Biochemist: The target is a C-type lectin domain-containing protein from oysters (Ostreidae): MIRTIGCLFNLLHIAFGCLIGWTPFNTSCYHLSGESTSWMDAMKMCEMRGAYLAHVDAASEDDFITSLMKTNGVHNVWLGGSDWSVEGQWVWEPEGTPFQYSRFSSGKPDNKNGENCLVKQAHHHYHWNDNDCDDHNAYICENRNNLGNPAVG

The starting minibinder is: DDDDDDDDDDDDDRRERERRQYRKDARFMLSFLKYLADVDDPETRRALRMFEDALDNGKERFSRRELREAFAKAMKRYREKQERERRRRR

Backbone model:
């Protein structure tokens, strides 16, 4: 988040329908947390903001999240995926929709016991991994009720 | 009463890890449902009771699969309730 560009970017963000401090991409608004939490607490924090842990449906969305992480110097973020209901079957929570796009690093997920939550990690070239849900990571919230620009494509 | 270490002296580290994982799973699902669900929903109350039993008594009356199935049922009820409430508010 860039505080010193606030006057001009704030006006542009308002015109695109994202709340101040949220970044537009396609038809959604995204917020990268300033704190690290467990996966469960991250989901709670996003829901308190009227949002959800980010669901990544395309490579362009994944690349955008990579750019947010790089810009903010954040190395690990929780995403909204889990395989709690059926081990090895990853779904976006809380809706339970199957992944249509995935970016797991080579050899992941390895489906170790207790690694049921989805993380995106800089040290794996910003690819995805299954991780212990109790670990503390930053997180990305997504709000699909974006009234800003339509998807560019 | 948490009894996950109350097994025989010669027990495998594998068995101990499985008991810890079982209880960790139950704690996760309990926290998730308590945060999201209306505890008055019968399926949610049943699931919460199963998870609490897994944590308090330390006996594995239900398999990990059964705990996960109870969780999935309660989550489905939550998702259906959320959809109804959004339609009513619009």

Structural biologist: Every structure and binding outcome discussed here is a computational prediction, not a measurement.

Biochemist: What happens when the binder takes A26V, D53E, R64K and R65E?

Structural biologist: The mutant is predicted to bind worse than the starting design, and it cannot be placed reliably on the target. Of the old residues, only R64 even grazes the target, at N113, so the contacts don't explain the loss.

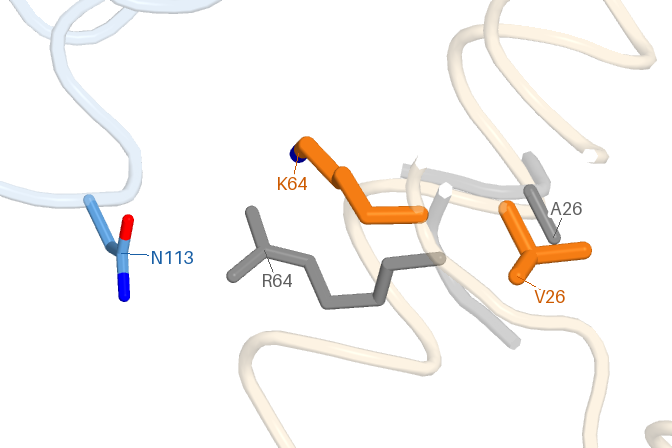
Binder changes R64K and A26V with target N113, showing old side chains in gray, new ones in orange and target residues in blue. Throughout, dashed lines are the polar contacts of just the one model drawn; the description keeps to bonds found in a majority of the models.

Biochemist: What about Y78R, in the binder's third helix?

Structural biologist: It is predicted to destabilize the complex, leaving no dependable binding position. Y78 only brushes the target's P94, but a charged side chain may be a poor neighbor for that nonpolar ring.

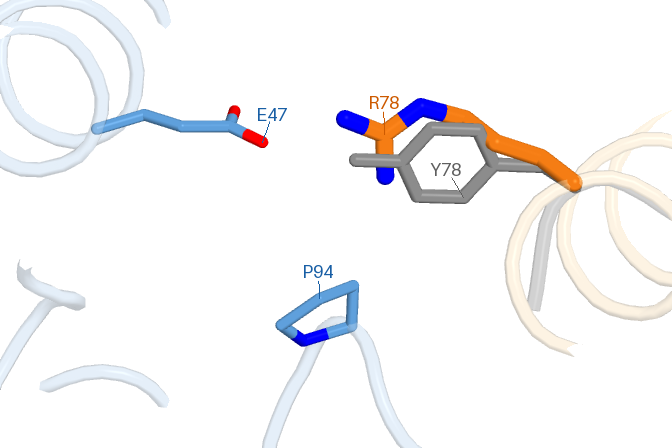
Binder change Y78R, overlaid on the earlier pose, with target E47 and P94.

Biochemist: And K24R, F28N, S31N and F71L together?

Structural biologist: Predicted binding is worse, again with an uncertain placement. In the incumbent, our best design so far, K24 forms a salt bridge with target D132, and F28 rests against target W39, M40, W84 and C133. Putting a small polar group on that hydrophobic patch is a plausible cause, though the changes can't be separated.

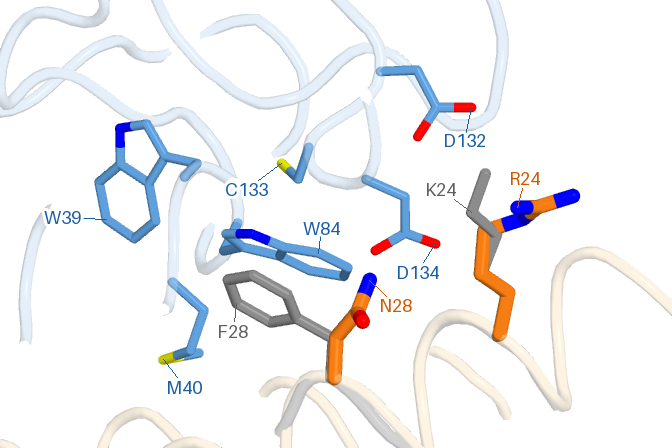
Binder changes F28N and K24R, overlaid on the earlier pose, with target W39, M40, W84, D132, C133 and D134.

Biochemist: How does R64Q do alone?

Structural biologist: Predicted binding is essentially unchanged, and the incumbent stays. Glutamine skims target N113 just as arginine does, so the charge seems to matter little.

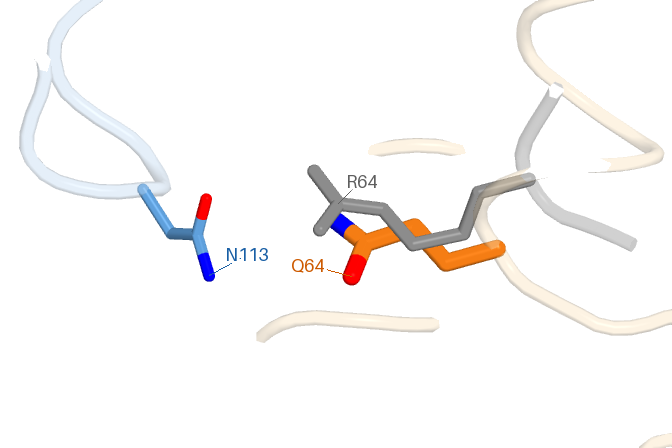
Binder change R64Q beside target N113.

Biochemist: What do G58N, R79H and E85K do?

Structural biologist: They are predicted to stabilize the complex, and this mutant becomes the incumbent. Only position 79, in the third helix, has steady contact. Histidine replaces arginine's salt bridge to target E93 with a hydrogen bond, keeps the bond to the P94 backbone, and bonds to the backbone of G96 instead of E95. It may fit this loop more snugly, but the other changes could contribute.

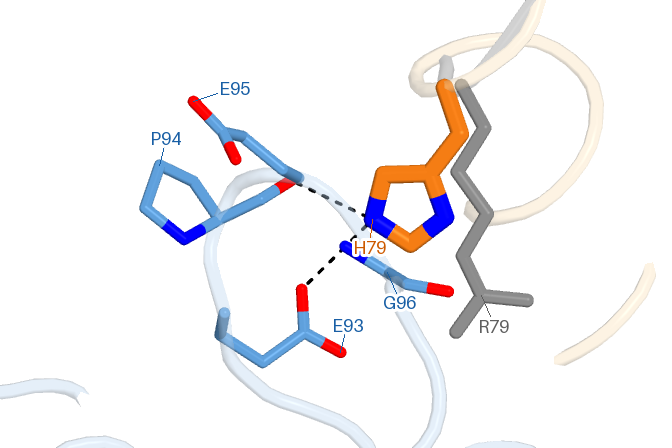
Binder change R79H, overlaid on the new pose, with target E93, P94, E95 and G96.

Biochemist: What about Y35S, in the first helix?

Structural biologist: That mutant is predicted to bind worse, and it adopts a different pose. The tyrosine lies against target K44, which serine hardly reaches. A broad ring against the lysine's hydrocarbon stem probably helps seat the helix.

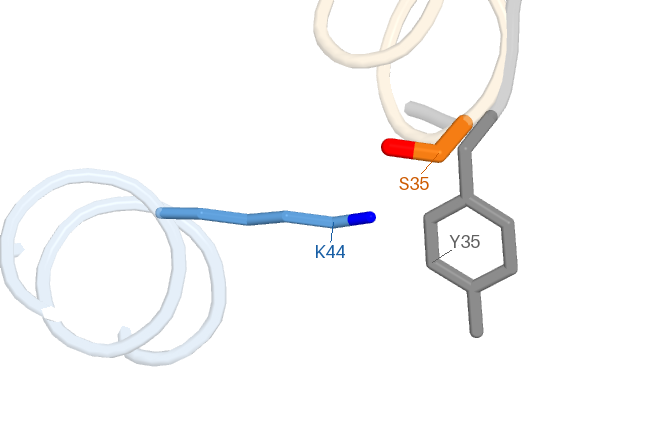
Binder change Y35S, overlaid on the new pose, with target K44.

Biochemist: And Q21Y, F28V and R86Y?

Structural biologist: The set is predicted to destabilize the complex severely. Y21 gains contact with target N113, and Y86 scarcely meets G50. Valine 28 keeps only W84 from phenylalanine's patch, and as the binder shifts, its F32 loses target W39 and E93. I suspect valine is too short, although it isn't tested alone.

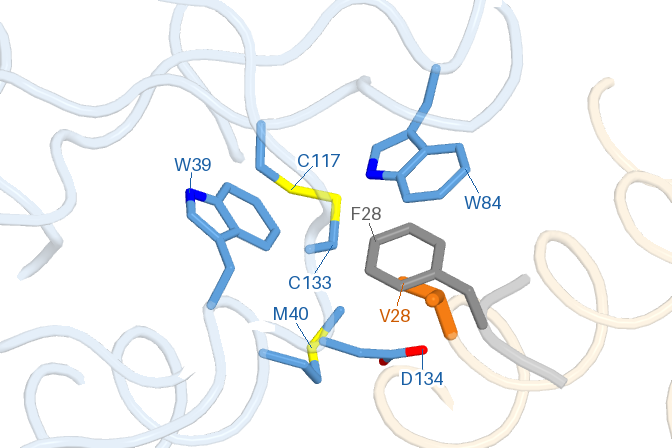
Binder change F28V with target W39, M40, W84, C133 and D134.

Biochemist: How about Q21T, K24H, Y35D and M75N?

Structural biologist: This mutant is predicted to bind far worse, with no trustworthy pose. It gives up the lysine that pairs with target D132 and the ring that covers target K44. Aspartate 35 might also be repelled by target E47, but no single change can be blamed.

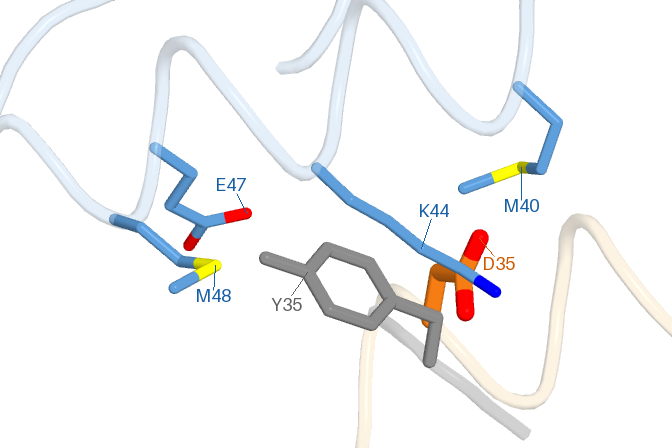
Binder change Y35D, overlaid on the earlier pose, with target M40, K44, E47 and M48.

Biochemist: What comes of Y35M, Y78L and H79A?

Structural biologist: Together they are predicted to destabilize the complex. Methionine still meets target K44, and leucine reaches E47 as well as P94. Alanine, however, cannot make histidine's hydrogen bonds to the target loop, and the pose shifts. Losing those bonds or the ring at 35 may outweigh anything leucine adds.

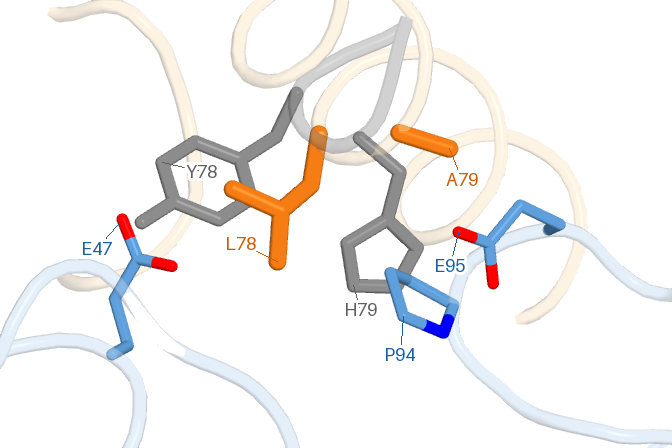
Binder changes H79A and Y78L, overlaid on the new pose, with target E47, P94 and E95.

Biochemist: And Y78L with M29V, K81R and Q82M?

Structural biologist: This combination is predicted to bind better and takes over as incumbent. V29 keeps methionine's contact with target W84, while L78 spans target M43, E47 and P94. Positions 81 and 82 previously have no steady partner; now R81 forms a salt bridge with target E47, and M82 lies against E47, A51 and Y52. The binder shifts, and its H79 loses hydrogen bonds to E93 and P94. The third helix's wider footprint probably compensates, though the credit belongs to the group.

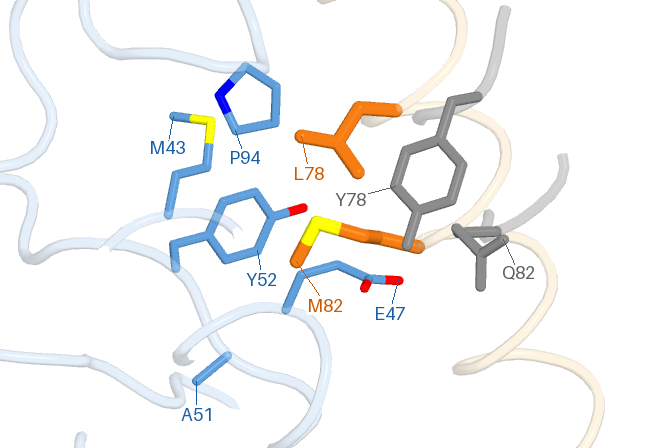
Binder changes Y78L and Q82M, overlaid on the new pose, with target M43, E47, A51, Y52 and P94.

Biochemist: What about F28V, Y35N, F71W and R89W?

Structural biologist: The mutant is predicted to bind much worse. V28 retains only target M40, and N35 loses the hydrogen bond that tyrosine now makes to target E47. W71 gains M40 and a hydrogen bond to E93 but drops S85, while W89 finds no steady partner. Shrinking two aromatic residues in the first helix is the likeliest cost.

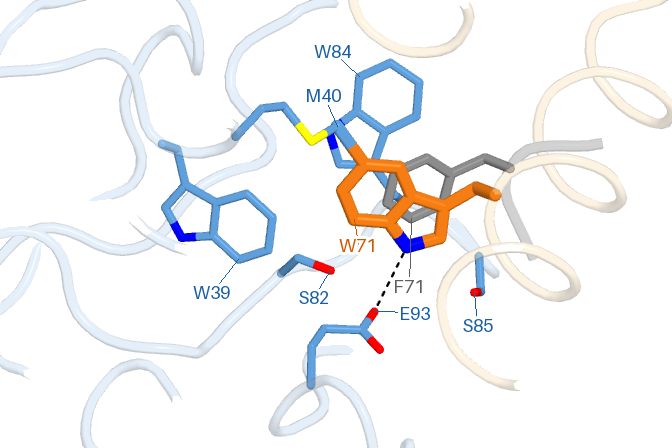
Binder change F71W with target W39, M40, S82, W84, S85 and E93.

Biochemist: Suppose the incumbent takes V29M, K34R, H79R and K85E?

Structural biologist: That is predicted to destabilize the complex. R79 regains its salt bridge to target E93, but E85 loses the one K85 makes to target E47 in the incumbent. The pose moves, also breaking the bond from binder Y35 to E47. Position 29 still meets target W84, and 34 has no steady contact. Weaker pairing with E47 could be responsible.

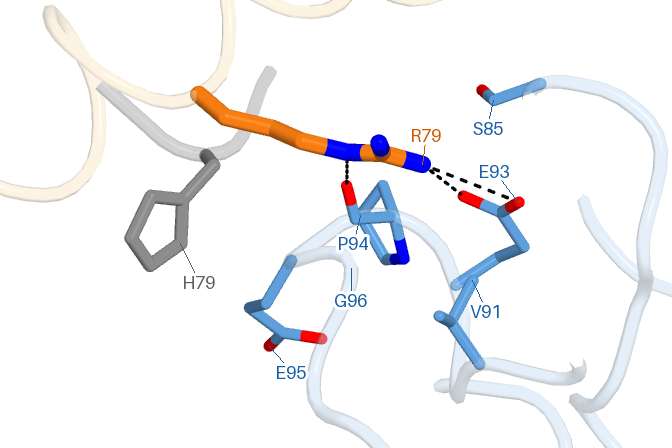
Binder change H79R, overlaid on the new pose, with target E93, P94, E95 and G96.

Biochemist: What does D25A do by itself?

Structural biologist: It is predicted to bind worse. Alanine touches target W84 as aspartate does, but binder V29 loses its contact with that tryptophan. Aspartate may help position this stretch of helix, though the evidence is thin.

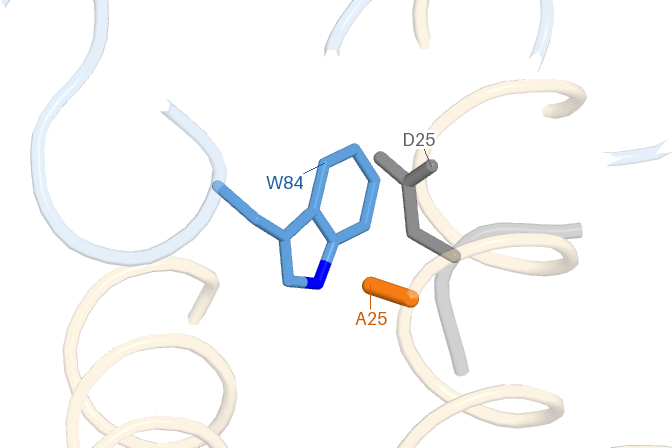
Binder change D25A beside target W84.

Biochemist: And F71Y?

Structural biologist: The added hydroxyl is predicted to destabilize the complex. Phenylalanine sits among target W39, W84, S85 and E93; tyrosine hydrogen-bonds to S82 and E93 but loses W39. New hydrogen bonds needn't repay the cost of stripping water from polar groups, and the plain ring seems to fit better.

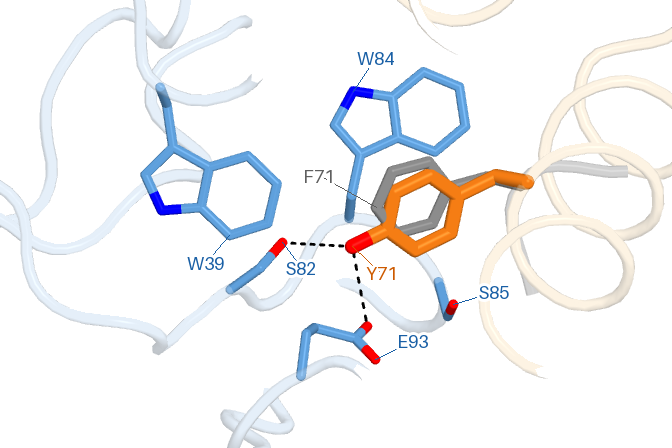
Binder change F71Y with target W39, S82, W84, S85 and E93.

Biochemist: How does S31N fare alone?

Structural biologist: It is predicted to bind better, so it joins the incumbent. Both side chains rest on target M40, and the contacts offer no clear explanation. This same change is in the earlier mutant with F28N, a reminder that a losing group can hide a useful member.

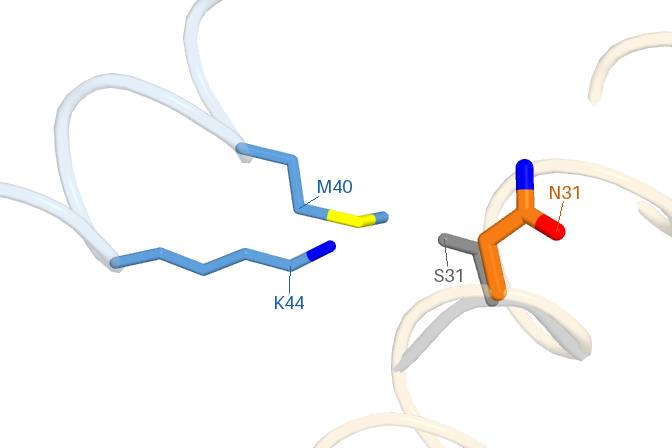
Binder change S31N with target M40 and K44.

Biochemist: What about Y35W?

Structural biologist: Tryptophan is predicted to stabilize the complex and is carried forward. It gives up tyrosine's hydrogen bond to target E47 but spreads over M40, M43, K44 and E47. Binder F32 gains target W39, while binder F28 loses M40. Broad coverage of this target helix seems to matter most, consistent with every mutant carrying serine, aspartate, methionine or asparagine here faring worse.

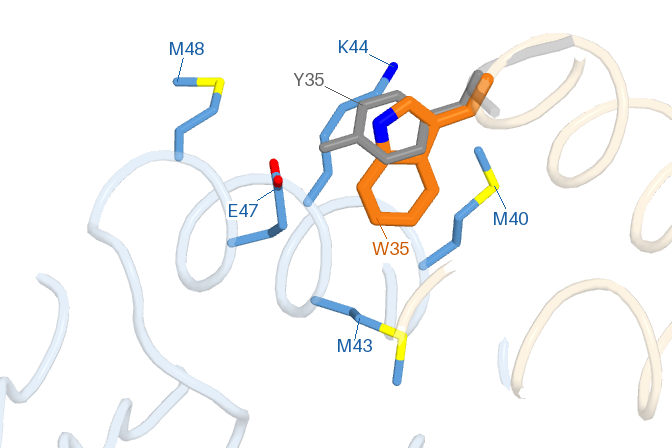
Binder change Y35W with target M40, M43, K44, E47 and M48.

Biochemist: And L78F?

Structural biologist: That one is predicted to bind worse. Phenylalanine meets the same target residues as leucine, M43, E47 and P94, but its neighbors rearrange. Despite some new contacts, binder F32 loses target W39, W35 loses M43, and F71 loses E93. The ring may crowd a space that leucine fills comfortably.

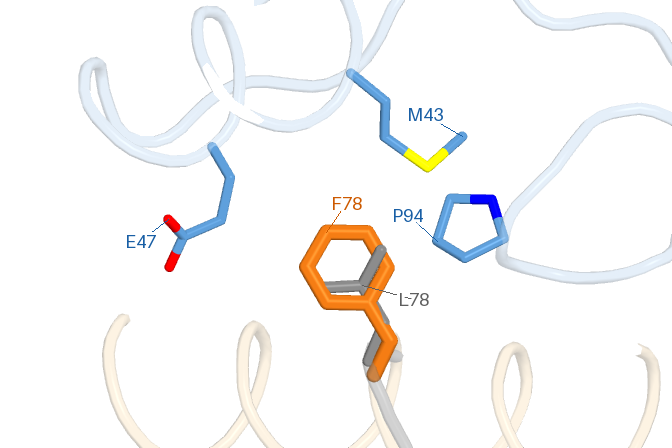
Binder change L78F with target M43, E47 and P94.

Biochemist: Which design is best overall?

Structural biologist: The incumbent carrying M29V, S31N, Y35W, G58N, Y78L, R79H, K81R, Q82M and E85K. It is predicted to bind far better than the start, with a confidently modelled interface. Its sequence is: DDDDDDDDDDDDDRRERERRQYRKDARFVLNFLKWLADVDDPETRRALRMFEDALDNNKERFSRRELREAFAKAMKRLHERMERKRRRRR

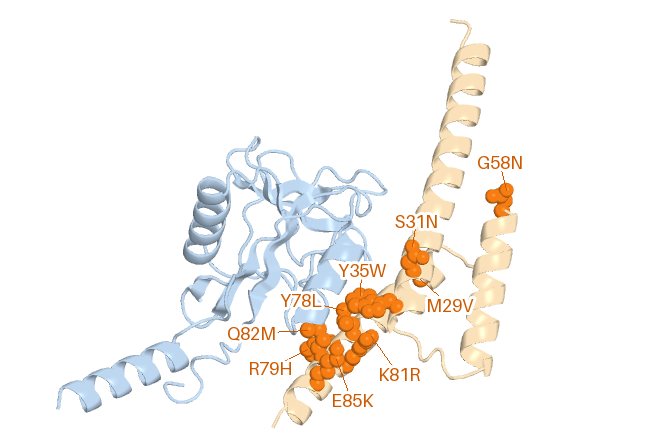
The final complex, with the target in pale blue, the binder in pale orange and side chains that differ from the start as orange spheres.

Biochemist: So what does this target want from a binder?

Structural biologist: The predictions favor aromatic coverage of the target's W39, M40, M43 and W84, supplied by binder F28, F32 and F71, with tryptophan at 35 extending to K44 and E47. Nearby, they favor keeping binder D25 and having asparagine at 31. Along the third helix, the preferred design lays flexible nonpolar side chains, M75 and L78, across target M43 and P94, with H79 on P94 and E95, and M82 reaching A51 and Y52. Positive charges meet the target's acids: K24 pairs with D132, and R81 and K85 with E47.

The predictions disfavor smaller side chains at binder position 35, alanine at 25, tyrosine at 71, and arginine or phenylalanine at 78. Shrinking F28 or making 85 acidic also looks costly, though those changes appear only in groups. Overall, a close nonpolar fit seems to count for more than extra hydrogen bonds.